Nanobody mutations against a gastropod fatty acid-binding protein

A helix-borne tyrosine, with leucine and valine side chains nearby, marks the site studied here on the liver-like fatty acid-binding protein from Gastropoda. Several aspartates and an arginine add charge to this otherwise largely nonpolar surface.

Target sequence: MDALLGKWQVIKEETVGMEEFLKAAGLPQDVVDLYTKLDYTVSTEKEGDGYKTHIVMEGVGEQDYTWKFGEEFEYAAIDGTKPRLAITKGENDTIVESYKLADVNREWTVTRSMDGDKMVAVTASKNGQMTQKLRKV

Starting nanobody: QVQLQESGGGLVQPGGSLRLSCAASGSIFRILNTGWYRQVPGKERELVATIVAGIGFLFADSARGRFTISRGNAKNTVYLQMNNLKPEDTAVYYCWSTFSDDPGKATWGQGTQVTVSS

A model of the two together, with the target as the first chain:
């Protein structure tokens, strides 16, 4: 976890599988094109005996939430949904974010790990997966 | 079978406002991804605004600052609020949606006419 603290910015040029992942979700090509241009940051810091995460999506909005490992919570997403999220430790110093939208029976995960000085974020659902890399800023 | 029905179109003066609605029927699942396109006869459809789960609201440049898109609460409804309408906004407006049970399949509505007369 300590290696994943701080502020991280997506490296859009190193994103893999995003167009295929979004098209498998039924998104029209024009919508997919808007998505591939989005820039965002994710920042995590210790707060008390837990953590605070702040996400900024350029031109869209921002959100934050506080969390502790293994304790599921609900947050208000920018898109107007209320996902439940549990963040757990995975294998080999990874963290796993498990998302649920119970009222629509939708689940996905984001697995975060270190690759050298970059963070790797793998988003997976029944539609497939995509990989993004982030640099510390 | 899931069906989408647009409503709220009509004739309006330049500078006026309209609120379009898109209502889903035939599904017990909520609208997941959704948005609005418009089409002028003889031209290709163009994106206006979209809501994408996990991301938020995105707008085409032509709509930014004048239009807003929102979800209805438990009614499987999506709204497009259009303000400061211009003659070039005249078109048939279509909604599209995916649903949580079949996210790979988009459903499209039949369209509603918006006419901005000069």
């Amino acid at each position: 976890m300590d290696a994943l603290l701080g502020k991280w910015q997506v490296i859009k040029e190193e994103t893999v599988g995003m167009e295929e992942f979004l098209k498998a979700a039924g998104l029209p090509q024009d919508v997919v094109d808007l998505y591939t241009k989005l820039d965002y940051t994710v920042s995590t810091e210790k707060e008390g005996d837990g953590y605070k995460t702040h996400i900024v999506m350029e031109g869209v909005g921002e959100q934050d939430y506080t969390w502790k490992f293994g304790e599921e919570f609900e947050y208000a997403a920018i898109d107007g949904t209320k996902p439940r999220l549990a963040i757990t430790k995975g294998e080999n110093d990874t963290i796993v974010e498990s998302y649920k939208l119970a009222d629509v029976n939708r689940e996905w995960t984001v697995t975060r790990s270190m690759d050298g000085d970059k963070m790797v974020a793998v988003t997976a659902s029944k539609n497939g997966q995509m990989t993004q890399k982030l640099r510390k800023v | 079978q899931v069906q989408l029905q647009e409503s709220g179109g009509g004739l309006v003066q330049p500078g006026g406002s309209l609120r379009l609605s898109c209502a889903a029927s035939g599904s017990i699942f909520r609208i997941l991804n959704t948005g609005w396109y418009r089409q002028v006869p003889g031209k290709e459809r163009e994106l206006v605004a979209t809501i994408v789960a996990g991301i938020g609201f995105l707008f085409a440049d032509s709509a930014r600052g004048r239009f807003t898109i929102s979800r209805g609460n438990a009614k499987n409804t999506v709204y497009l609020q259009m303000n400061n309408l211009k003659p070039e906004d005249t078109a048939v407006y279509y909604c599209w949606s995916t649903f949580s049970d079949d996210p790979g399949k988009a459903t499209w509505g039949q369209g509603t006419q918006v006419t901005v007369s000069s």

All structures and binding outcomes here are predictions, untested by experiment. Numbering runs sequentially along each chain, without an antibody scheme. Every mutation is in the nanobody, and each variant is compared with its parent, the best design so far.

Q: Ile55 in CDR2 rests against the target's tyrosine, Tyr35, and its Met57. What does Ile55→Pro do?

A: It is predicted to weaken binding. No reliable complex emerges, so contacts cannot explain why, though proline may distort the loop.

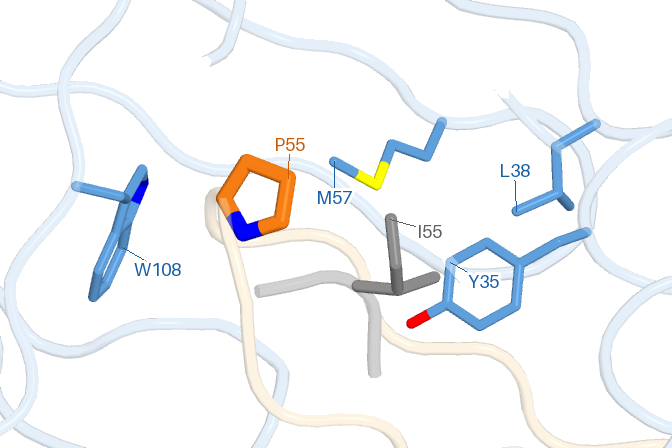
Ile55→Pro, laid onto the parent's pose near target Tyr35 and Met57, with the old side chain gray, the new one orange and target residues blue. Here and below, any dashes link polar atoms that lie close in one sampled model; the description keeps to bonds found in a majority of the models.

Q: Gly54 makes a backbone hydrogen bond to target Asp79, Ser100 touches target Val104 and bonds to its backbone, and Gly104 grazes target Ala24 to Gly26. How does Gly54→Met/Ser100→Arg/Gly104→Met fare?

A: The calculation disfavors it. Its placement is uncertain, and although the added bulk may crowd the interface, no single mutation can be blamed.

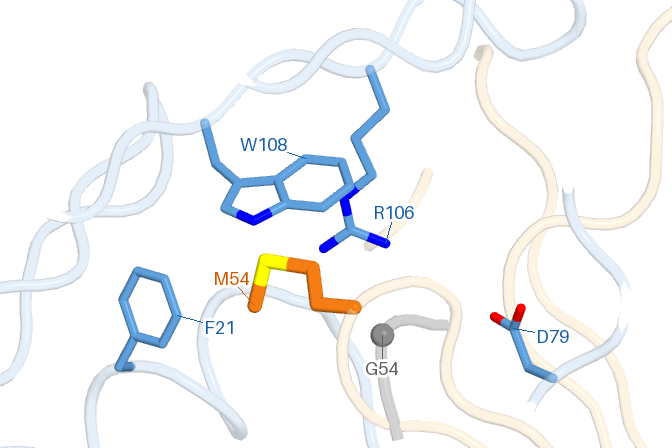
Gly54→Met near target Phe21, Asp79, Arg106 and Trp108.

Q: Asn33 in CDR1 contacts target Leu27. What follows from Asn33→Trp?

A: Predicted binding is about the same, and the parent stays. Tryptophan keeps Leu27, touches target Ala25 and hydrogen-bonds to its backbone. Contacts lost by nanobody Val52, Thr98 and Ser100 may cancel that gain.

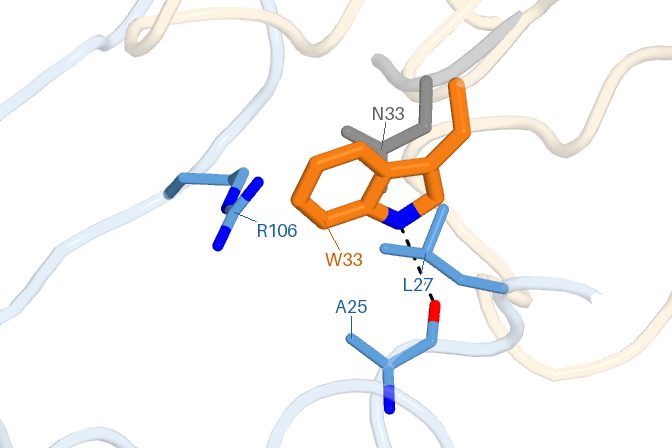
Asn33→Trp beside target Ala25, Leu27 and Arg106.

Q: Phe57 in CDR2 lies against target Ile78. How does Phe57→Ile compare?

A: This variant is predicted to bind better and becomes the parent. Nanobody Ile57 and Ile51 now meet target Asp79, which loses its salt bridge to framework Arg71. A smaller, branched side chain may fit this target loop more easily than a ring.

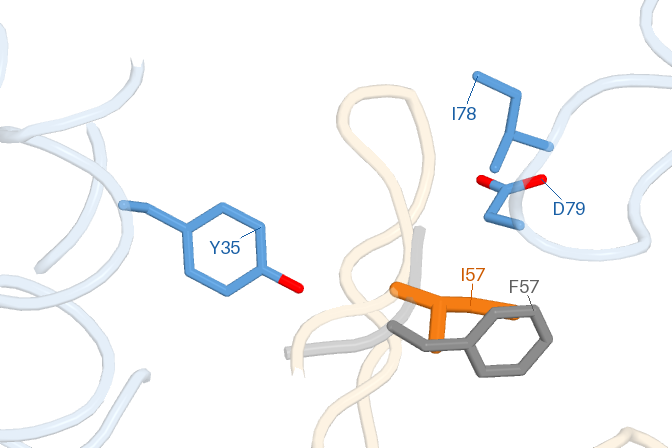
Phe57→Ile with target Tyr35, Ile78 and Asp79.

Q: Val52 in CDR2 touches target Leu27 and Tyr35. What is the effect of Val52→Met?

A: It is computed to be roughly neutral and is not kept. Methionine retains both partners and adds a backbone hydrogen bond to Tyr35, but nanobody Thr50 and Ile55 lose that tyrosine, suggesting an even trade.

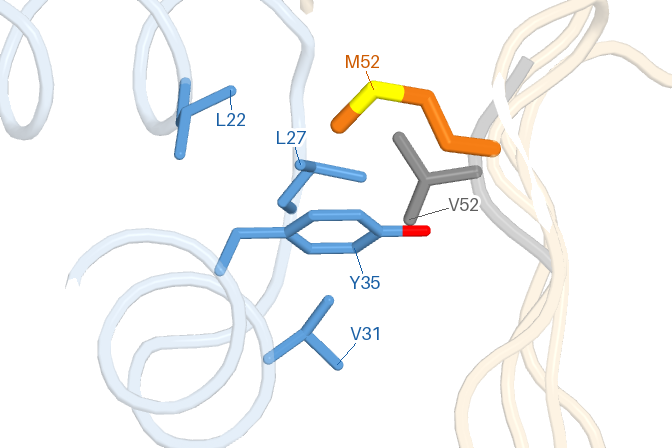
Val52→Met among target Leu22, Leu27, Val31 and Tyr35.

Q: Leu58 in CDR2 reaches target Leu34, Tyr35, Leu38 and Val60. What happens with Leu58→Ala?

A: The calculation favors it, and it is carried forward. Alanine retains only Leu34 and Tyr35, but framework Leu47 gains target Asp30 and Leu34, and the nanobody's Val52 backbone bonds to Tyr35. The shorter side chain may let its neighbors settle against the helix.

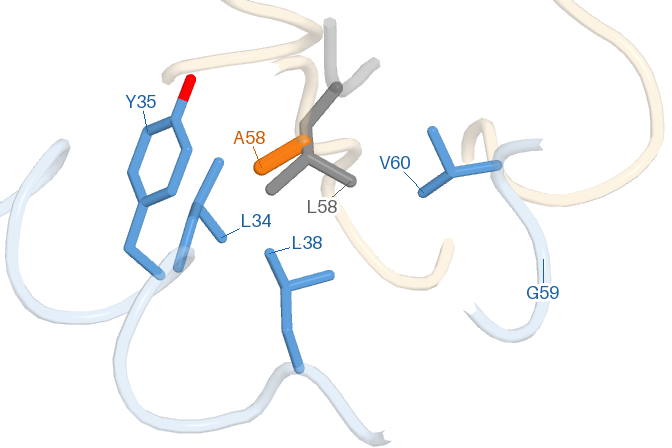
Leu58→Ala facing target Leu34, Tyr35, Leu38 and Val60.

Q: The backbone of Gly56 in CDR2 hydrogen-bonds to target Tyr35. How does Gly56→Pro fare?

A: It is predicted to bind far worse. The bond survives and proline adds packing against target Leu38 and Met57, so the contacts do not explain the drop. The loop may need a backbone shape that glycine allows and proline forbids.

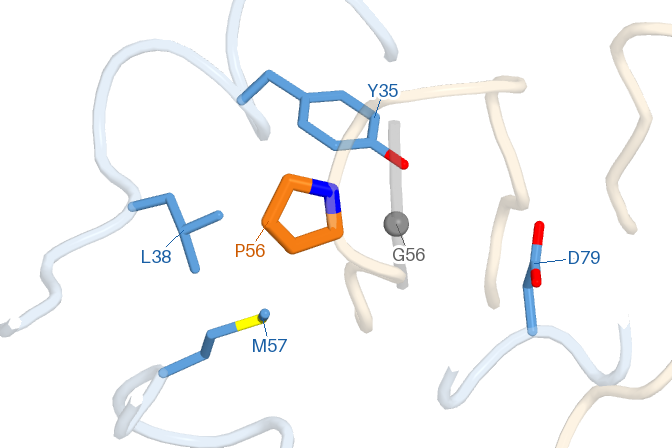
Gly56→Pro near target Tyr35, Leu38 and Met57.

Q: Gly54 in CDR2 offers its backbone to target Asp79. What does Gly54→Leu do?

A: The mutation is computed to be unfavorable. Leucine keeps the hydrogen bond and reaches target Pro83 and Trp108, but accommodating a side chain here may strain the loop.

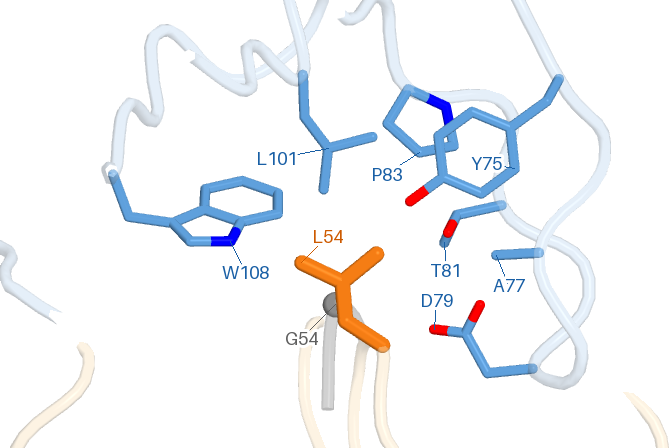
Gly54→Leu with target Asp79, Pro83 and Trp108.

Q: Ser100 in CDR3 sits against target Val104. What comes of Ser100→Tyr?

A: Weaker binding is predicted. Tyrosine touches target Asp103 as well as Val104, while nanobody Leu32 loses Val104. The ring may displace existing packing more than it adds to it.

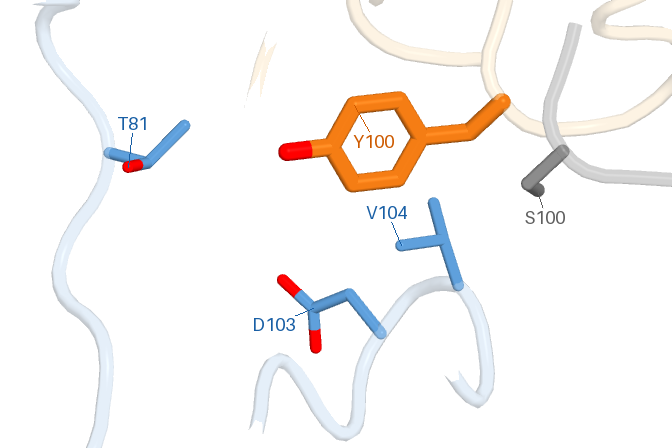
Ser100→Tyr beside target Asp103 and Val104.

Q: Leu32 in CDR1 contacts target Val104 and Arg106. Val52 touches target Leu27 and Tyr35, with a backbone bond to the latter, and Gly104 in CDR3 has no lasting partner. How does Leu32→Ala/Val52→Ala/Gly104→Asn compare?

A: It is predicted to bind far better, and all three mutations pass into the parent. Ala32 only brushes its old partners, Ala52 keeps just the backbone bond, and Asn104 skims target Lys23, Ala24 and Gly26. Nanobody Asn33 gains hydrogen bonds to the target's Ala25 backbone and Arg106, while nanobody Ala53 meets Val104. Less bulk may let the loops seat more closely, though the individual contributions cannot be separated.

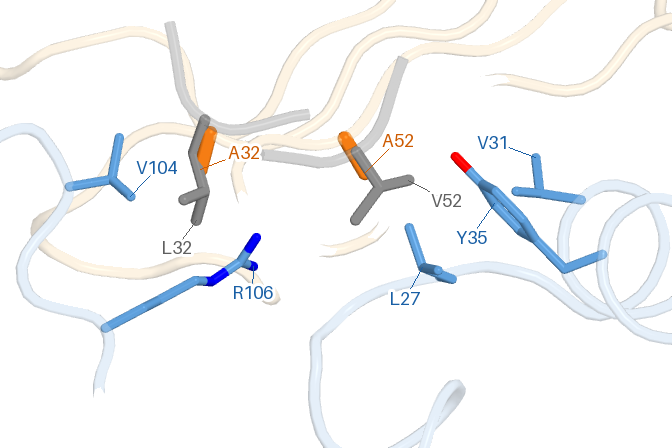
Val52→Ala and Leu32→Ala with target Leu27, Tyr35, Val104 and Arg106.

Q: Ile55 now lies against target Leu27 and Tyr35. What is the effect of Ile55→Ala?

A: This variant is disfavored by the calculation. Alanine keeps Tyr35 but loses Leu27, and nanobody Asn33 loses its bond to target Ala25. A methyl group probably underfills this nonpolar patch.

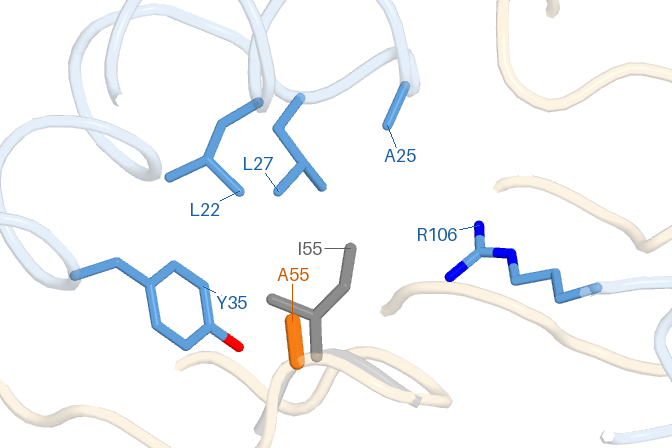
Ile55→Ala near target Ala25, Leu27 and Tyr35.

Q: Ile57 contacts target Val60, Ile78 and Asp79. What happens with Ile57→Asp?

A: It is predicted to weaken binding greatly. Aspartate stays beside Val60 and Asp79 but loses Ile78. Placing a carboxylate between a hydrophobic residue and another acid is probably costly.

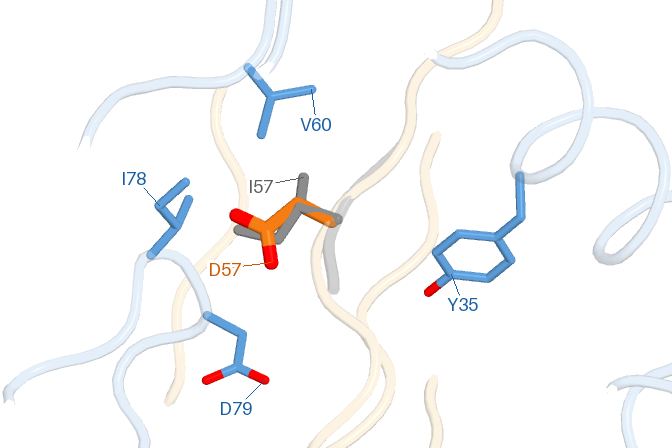
Ile57→Asp facing target Val60, Ile78 and Asp79.

Q: Gly54 still bonds through its backbone to target Asp79. How does Gly54→Ser fare?

A: The variant is predicted to bind worse. Serine preserves that bond, adds one to target Arg106 and touches target Trp108, while framework Arg71 loses a salt bridge to target Asp103. As with leucine, extra contacts may not repay the loss of glycine's backbone freedom.

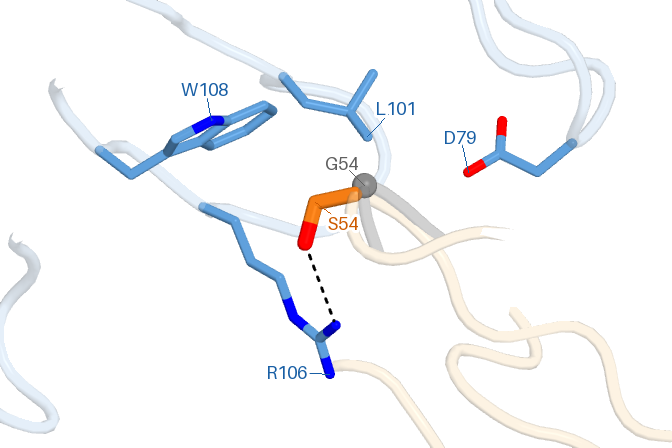
Gly54→Ser with target Asp79, Arg106 and Trp108.

Q: In CDR2, Thr50 touches target Val31 and Tyr35, Ile51 touches target Asp79, and Ile55 touches target Leu27 and Tyr35. What does Thr50→Ile/Ile51→Thr/Ile55→Asp do?

A: It is computed to be strongly unfavorable. Ile50 keeps the same partners, Thr51 hydrogen-bonds to Asp79, and Asp55 trades its nonpolar contacts for a salt bridge with target Arg106. Lost packing at position 55 is a plausible cause, but the other mutations may contribute.

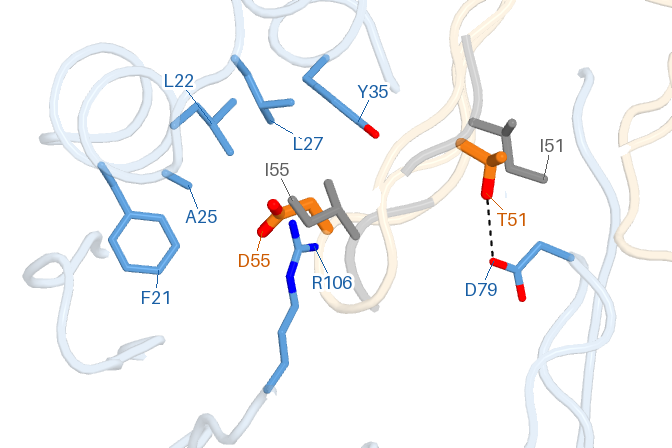
Ile55→Asp and Ile51→Thr near target Leu27, Tyr35, Asp79 and Arg106.

Q: With Ile55 resting on target Leu27 and Tyr35, what follows from Ile55→Met?

A: The calculation disfavors it. Methionine touches target Ala25 and Leu27 and makes a backbone bond to target Asp79, but leaves Tyr35. Isoleucine's branched shape seems to matter as well as its hydrophobicity.

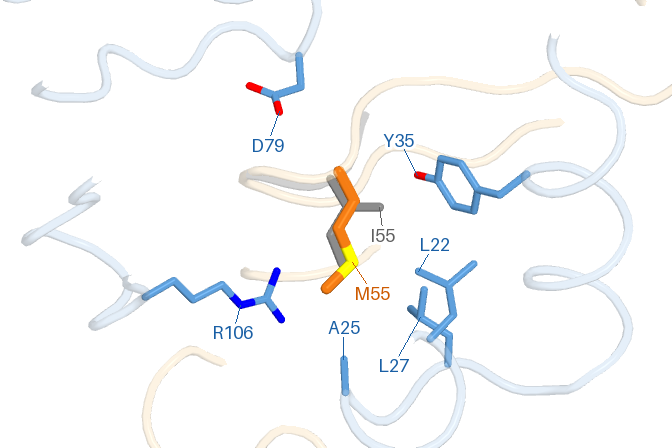
Ile55→Met among target Ala25, Leu27, Tyr35 and Asp79.

The best design overall carries Leu32→Ala/Val52→Ala/Phe57→Ile/Leu58→Ala/Gly104→Asn. It is predicted to bind far better than the starting nanobody, with a confidently modelled interface.

Final sequence: QVQLQESGGGLVQPGGSLRLSCAASGSIFRIANTGWYRQVPGKERELVATIAAGIGIAFADSARGRFTISRGNAKNTVYLQMNNLKPEDTAVYYCWSTFSDDPNKATWGQGTQVTVSS

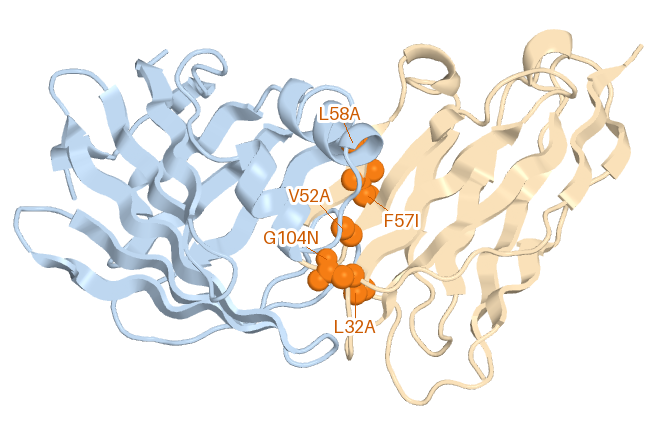
The final complex, with the target pale blue, the nanobody pale orange and side chains that differ from the start as orange spheres.

The predictions favor a binder whose CDR2 fits closely around target Tyr35, with packing from Thr50, Ile55 and Ala58 and backbone hydrogen bonds from Ala52 and Gly56. Isoleucine is the preferred residue among those tried at position 55, against target Leu27 and Tyr35, and at 57, against target Val60, Ile78 and Asp79. Glycine is favored at 54 and 56, and alanine at 58. Alanines at 32 and 52 are supported only in combination with Asn104.

Around this core, nanobody Asn33 bonds to target Ala25 and Arg106, nanobody Arg30 and Arg71 pair with target Asp103, and framework Tyr37 and Leu47 meet the helix bearing target Asp30. The calculations argue against proline at nanobody positions 55 and 56, a side chain at 54, a bulky residue at 100, and an acid at 57 or, less certainly, 55. On this surface, added contacts alone are a poor guide to predicted binding.